This site asks an antibody to cover exposed hydrophobic side chains while satisfying the acids and bases scattered among them, since burying a charge without a partner is costly. It is a mostly helical surface on a Photorhabdus protein, or possibly one domain of it, annotated as Photorhabdus luminescens subsp. laumondii TTO1 complete genome segment 2/17. Every structure and binding outcome here came from computation, not experiment.

Target: MKHESIQLAREEVNAIIKLILYIKFECEDPGTLIYSSSPLINSALEKMLNMYGYKDDWDKVFSKFLEADKNFVIKRVEYLEKHENSPLDEGIKQQILSNHAYPYKW

Starting antibody Fv: VH: QVQLVQSGAEVKKPGASVKVSCKAFGYIFTRFFIHWVRQAPGQGLEWVGWIYANSGATNYAQKFQGRVTMTRDTSISTAYMELSRLRSDDTAVYYCARRRLSVSHLDIWGQGTMVTVSS VL: DIQMTQSPSSVSASVGDRVTIACRASESIYDNLNWYQQRPGKAPQLLIYAATSLYSGVPSRFSGSGSGTDFTLTINSLQPEDFATYYCQQMNFFLSTFGGGTKLEIK

Numbering is sequential along each chain. Antibody residues are marked heavy or light, and all others belong to the target.

## Design 1: CDR-H3

Heavy R100N with heavy L101K greatly underperformed the start in silico. Heavy R100 had formed a salt bridge with E26, and heavy L101 had rested against L21 and F62. The variant could not be placed reliably, so a penalty for putting lysine into that hydrophobic patch was only an inference.

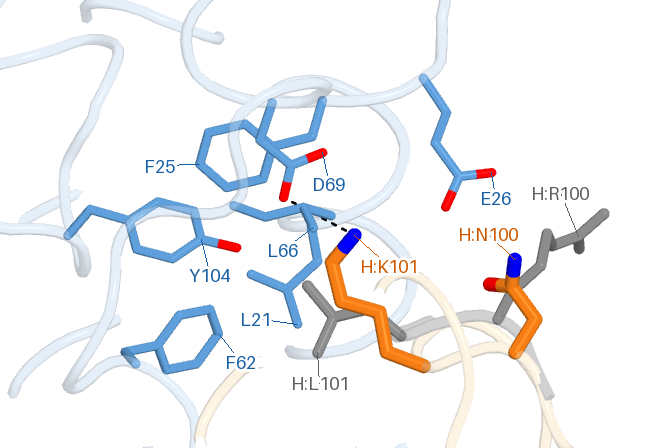
Heavy L101K and R100N near target L21, E26 and F62, with old side chains gray, new ones orange and target residues blue. Here and below, any dashes link polar atoms that lie close in one sampled model; the text counts only contacts that most of the models share.

## Design 2: CDR-H3 and CDR-L3

For heavy S102N with light F93A, predicted affinity fell. Heavy N102 still hydrogen-bonded to E26 but lost the backbone bond to it and the contact with Y22. Light F93 had spanned N14, I17, K18 and W58, whereas alanine reached only W58. Either loss could have mattered.

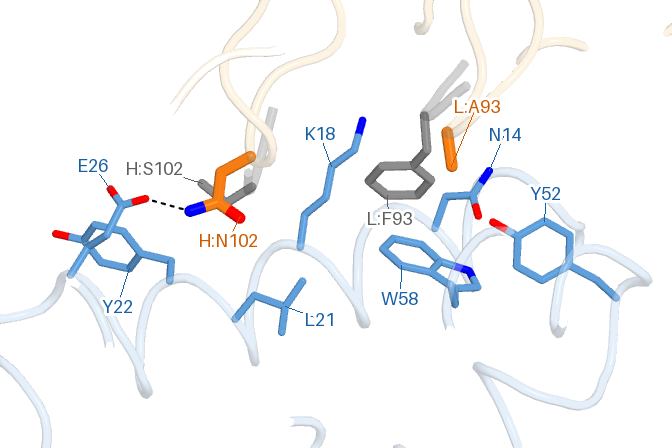
Heavy S102N and light F93A with target N14, K18, Y22, E26 and W58.

## Design 3: CDR-H2

Heavy N54Y with heavy S55I was computed to be unfavorable. The tyrosine exchanged a hydrogen bond to D69 for one to the F65 backbone. Isoleucine lay against K60 and V61 but, lacking a hydroxyl, could not bond to their backbone as serine had. The added packing apparently did not compensate.

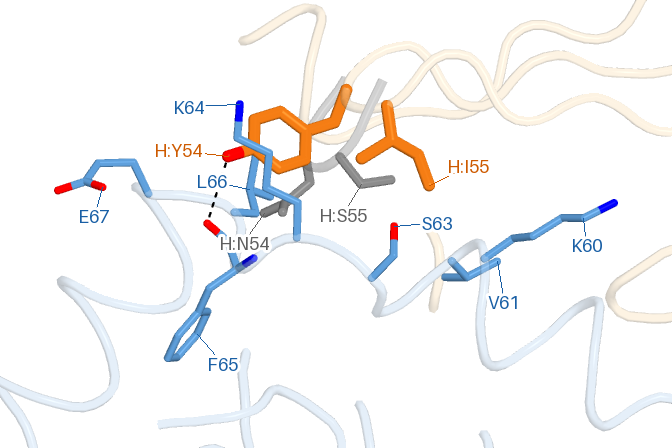
Heavy N54Y and S55I beside target K60, V61, K64, F65 and L66.

## Design 4: CDR-H3

Heavy R100T with heavy S104T outperformed the start in silico and became the running best. Heavy T100 replaced the E26 salt bridge with a hydrogen bond. Heavy T104 packed against and hydrogen-bonded to K18, which serine had only grazed. Threonine's hydroxyl and methyl may have suited both charged neighbors, though neither edit was tested alone.

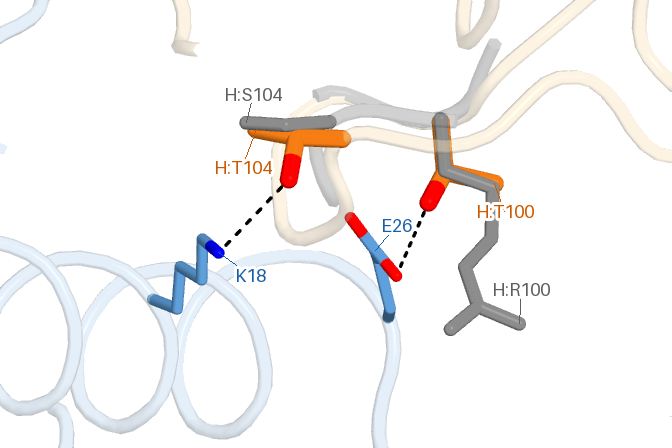
Heavy R100T and S104T with target K18 and E26.

## Design 5: CDR-H1 and CDR-H3

The predicted effect of heavy T30M, T100E and L101V was strongly negative. Heavy M30 kept the L66 contact, but heavy E100 brought a probably repulsive charge next to E26. Heavy L101 had covered L21, F25 and F62 and bonded to E26 through its backbone; the shorter valine merely brushed V61.

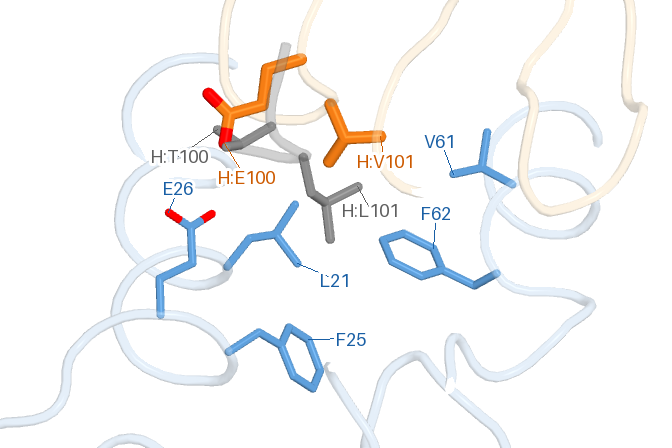
Heavy L101V and T100E among target L21, F25, E26, V61 and F62.

## Design 6: CDR-H1 and CDR-H2

With heavy I28T and heavy N54G, predicted affinity rose, and both edits were carried forward. Neither new residue made more than glancing contact, and glycine gave up the asparagine's hydrogen bond to D69. Heavy W50 gained V61 while heavy L101 lost L21. Glycine may have let the loop settle, but the contacts did not clearly explain the gain.

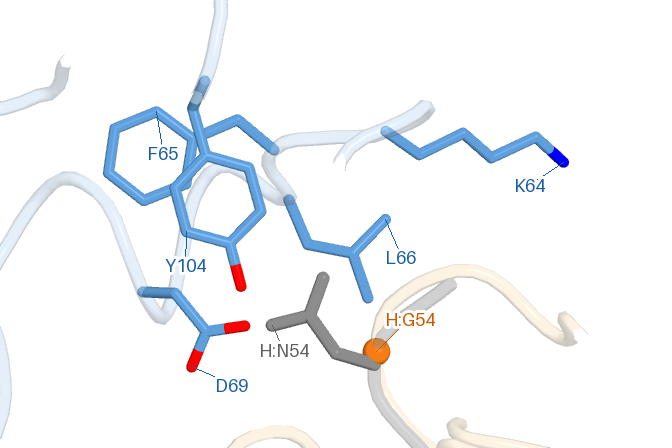
Heavy N54G near target K64, L66, D69 and Y104.

## Design 7: CDR-H2, CDR-H3 and CDR-L3

Heavy S55Y, heavy T100N and light F93L underperformed the running best by a wide margin in silico. The replaced residues had supplied hydrogen bonds to K60, V61 and E26 and aromatic packing around W58. No dependable structure emerged to show which change mattered.

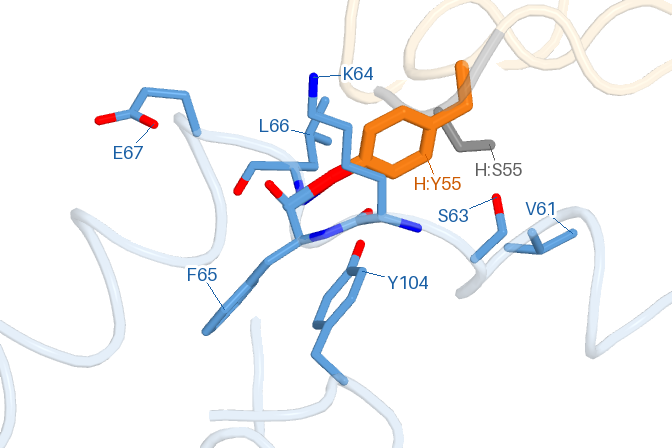
Heavy S55Y with target V61, S63, K64 and L66.

## Design 8: CDR-H2, CDR-L1 and CDR-L3

Heavy S55Y, light I29H and light F94M were expected to reduce affinity sharply. Heavy Y55 leaned on K64 without serine's bonds to the K60 and V61 backbone, a plausible cost. Light H29 stayed peripheral. Light M94 retained Y54, D57 and W58 and added V61, although it lacked a ring to set against the aromatics.

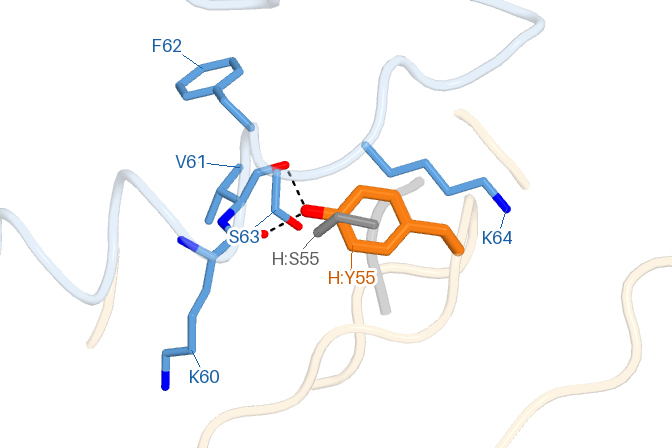
Heavy S55Y beside target K60, V61 and K64.

## Design 9: CDR-H1, CDR-H2 and CDR-L1

Heavy F32H, heavy Y52F and light N32E were computed to be favorable together and joined the running best. Heavy position 32 made no lasting contact either way. Heavy F52 stayed on V61 without the former hydrogen bond to Y104. Light position 32 switched its hydrogen bond from E11 to N14, while light Y30, D31 and N92 gained contacts with target R10, E11 and Y54, respectively. A better-seated light chain was one possible explanation.

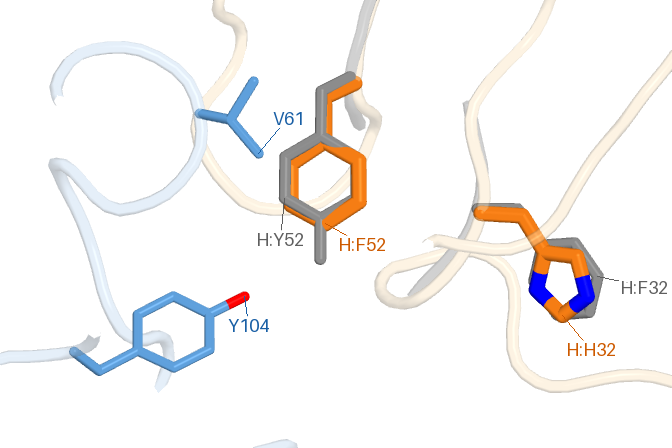
Heavy Y52F and F32H with target V61 and Y104.

## Design 10: CDR-H3 and CDR-L3

Heavy L101I, light F94Y and light L95G had a negative predicted effect. Isoleucine reached L21 instead of F25 and F62 and lost the backbone bond to E26, suggesting that shape mattered as well as hydrophobicity. Light Y94 gained a hydrogen bond to W58 but left D57, and light position 95 had little contact to lose.

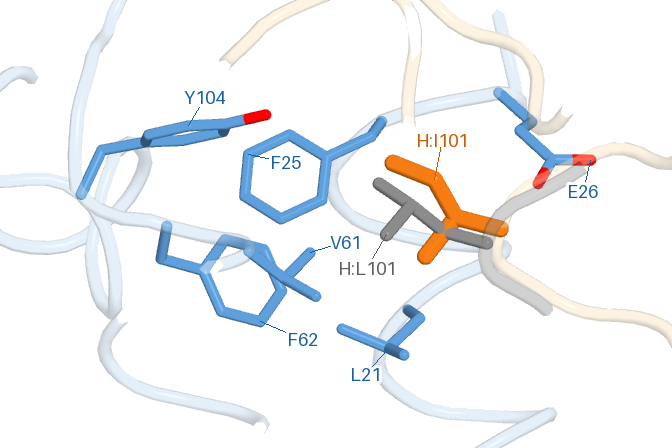
Heavy L101I among target L21, F25, E26 and F62.

## Design 11: CDR-H3 and CDR-L3

After heavy S102K and light F93V, predicted affinity fell steeply. Heavy S102 had nestled against K18, L21 and Y22 while bonding to E26, and light F93 had covered I17, K18 and W58. Lysine may have been too long and valine too small, but the modelled complex was too uncertain to tell.

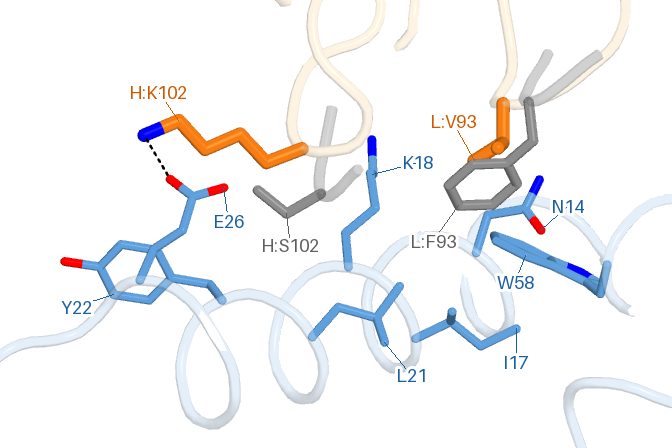
Heavy S102K and light F93V with target I17, K18, Y22, E26 and W58.

## Design 12: CDR-H1 and CDR-H3

Heavy F33V with heavy T100H was computed to be highly unfavorable. Valine lost the ring's contact with V61, and heavy W50 also left that residue. Histidine preserved the E26 hydrogen bond, but neighboring heavy L101 lost F25 and its own backbone bond to E26, perhaps because the larger side chain displaced the loop.

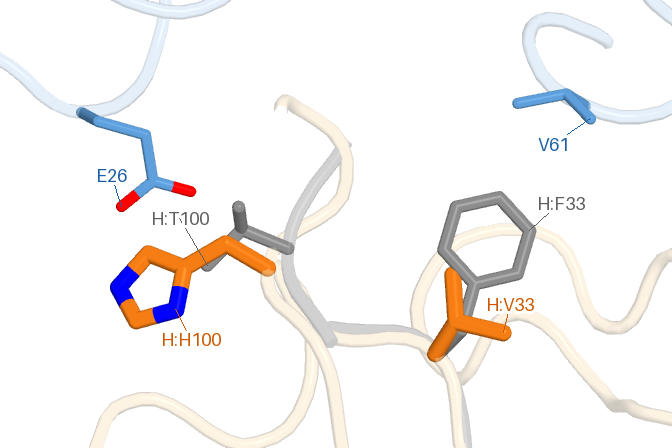
Heavy T100H and F33V with target E26 and V61.

## Design 13: CDR-H3 and CDR-L3

Heavy S102W, heavy T104Q and light F94Y severely underperformed in silico. No trustworthy binding geometry was obtained. The small hydroxyl residues at heavy 102 and 104 had engaged E26 and K18, so crowding by their replacements was a reasonable guess.

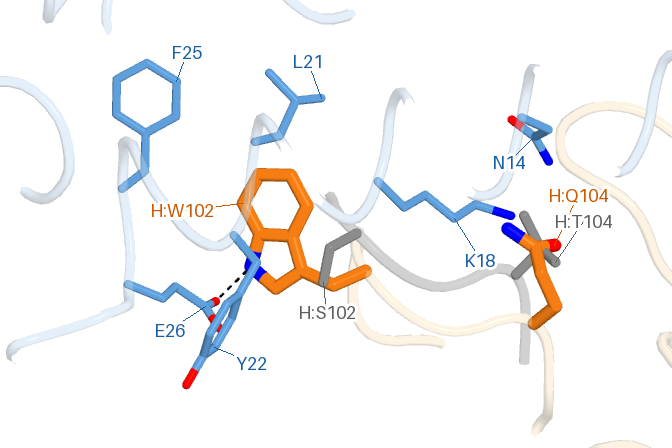
Heavy S102W and T104Q near target K18, L21, Y22 and E26.

## Design 14: CDR-L1 and CDR-L3

Light Y30D with light L95R left predicted affinity essentially unchanged, and neither edit was kept. Aspartate replaced tyrosine's hydrogen bond and packing at R10 with a salt bridge but also sat near E11, so attraction and repulsion may have cancelled. Light R95 found no stable partner.

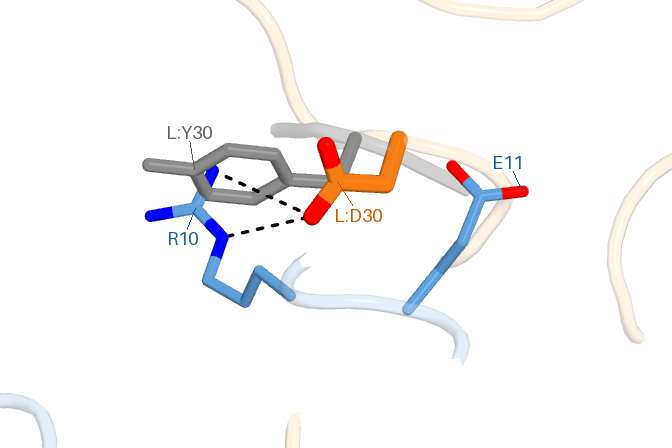
Light Y30D beside target R10 and E11.

## Design 15: CDR-H1 and CDR-H3

Heavy R31V and heavy S102Y were expected to reduce affinity. Valine gave up arginine's salt bridge to D69, packing against F72 and hydrogen bond to the F25 backbone. Tyrosine still contacted K18, L21 and Y22, but the hydrogen bonds from heavy positions 100 to 102 to E26 disappeared, probably leaving that acid poorly satisfied.

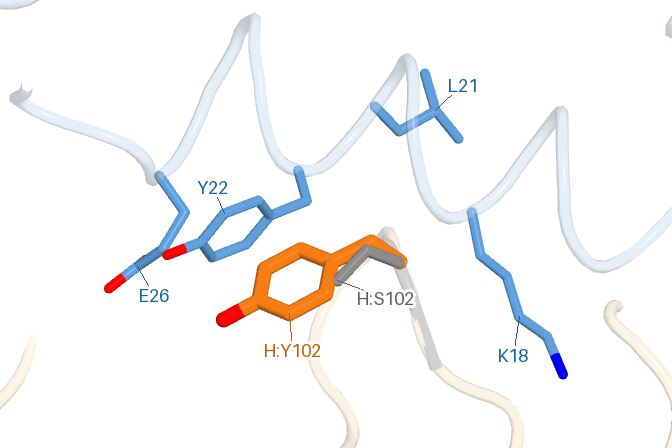
Heavy S102Y among target K18, L21, Y22 and E26.

## Design 16: CDR-H2 and CDR-H3

For heavy A57D with heavy T100Y, the predicted effect was large and negative. Heavy D57 touched K60, as alanine had, without forming a salt bridge. Heavy Y100 lay against E26 without threonine's hydrogen bond. Both edits may have shielded a charge from water without giving it a partner.

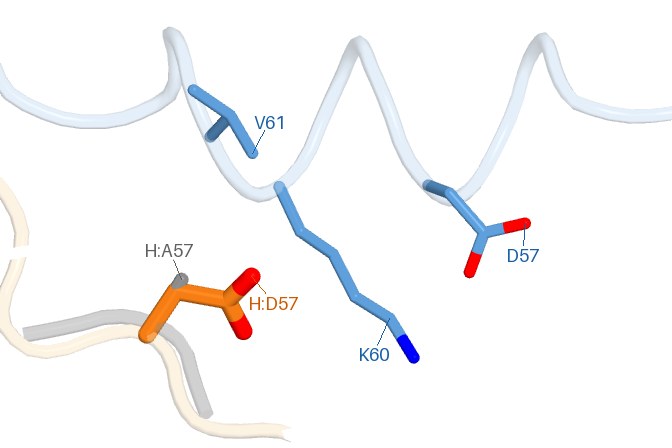
Heavy A57D near target D57, K60 and V61.

## Design 17: CDR-H2 and CDR-L3

With heavy G54N and light F94Q, predicted affinity fell far below that of the running best. The restored asparagine bonded to D69, but heavy T30 and heavy R31 lost their polar contacts with it, suggesting competition. Glutamine kept target Y54 and D57 but lost W58, likely a better match for an aromatic ring.

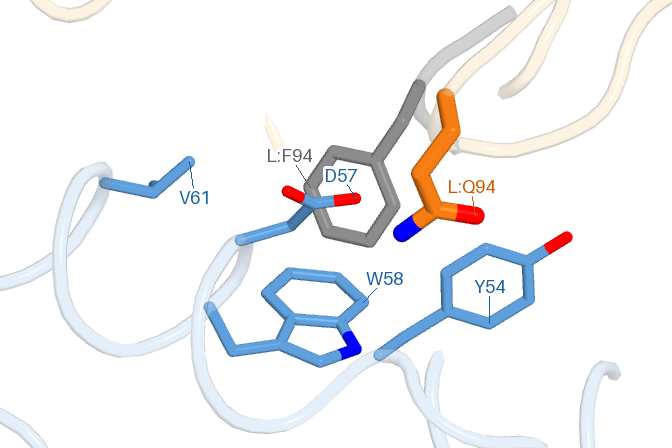
Light F94Q with target Y54, D57, W58 and V61.

## The final sequence

Design 9 was the best overall and far outperformed the start in silico, with a confidently modelled interface. It carried heavy I28T, F32H, Y52F, N54G, R100T and S104T, plus light N32E.

Final antibody Fv: VH: QVQLVQSGAEVKKPGASVKVSCKAFGYTFTRHFIHWVRQAPGQGLEWVGWIFAGSGATNYAQKFQGRVTMTRDTSISTAYMELSRLRSDDTAVYYCARRTLSVTHLDIWGQGTMVTVSS VL: DIQMTQSPSSVSASVGDRVTIACRASESIYDELNWYQQRPGKAPQLLIYAATSLYSGVPSRFSGSGSGTDFTLTINSLQPEDFATYYCQQMNFFLSTFGGGTKLEIK

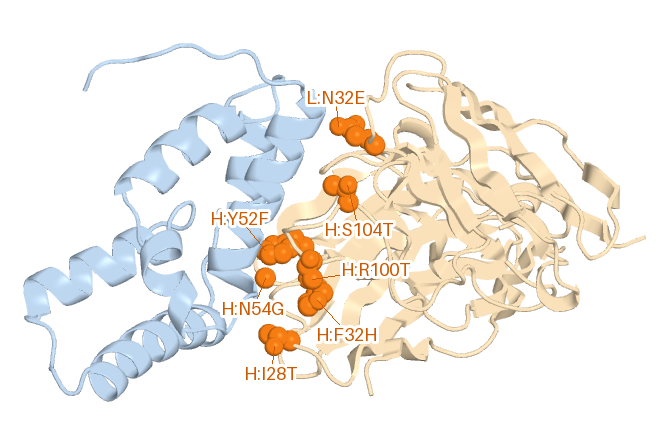
The whole final complex, with the target pale blue, the antibody pale orange and side chains that differ from the start as orange spheres.

## What the predictions favored

Because edits came in groups, preferences at single positions remained inferences. In CDR-H3, the predictions favored small hydroxyl side chains against the target's charges: heavy T100 and heavy S102 at E26, and heavy T104 at K18. Alongside them, they favored leucine at heavy 101 against F25 and F62.

Aromatic rings covered the other hydrophobic patches, with light F93 and light F94 around W58, and heavy F33, W50 and F52 on target V61. The preferred arrangement also included arginine at heavy 31 for D69, glycine at heavy 54, serine at heavy 55 for the K60 and V61 backbone, and a hydrogen-bonding partner for N14 at light 32.

The predictions argued against bulk at heavy 55, 100 and 102, an acid beside E26, charged or beta-branched replacements for heavy L101, and removing the rings at heavy 33, light 93 or light 94. Overall, they favored compact hydrogen-bonding residues and well-fitted hydrophobic ones over attempts to match every target charge with its opposite.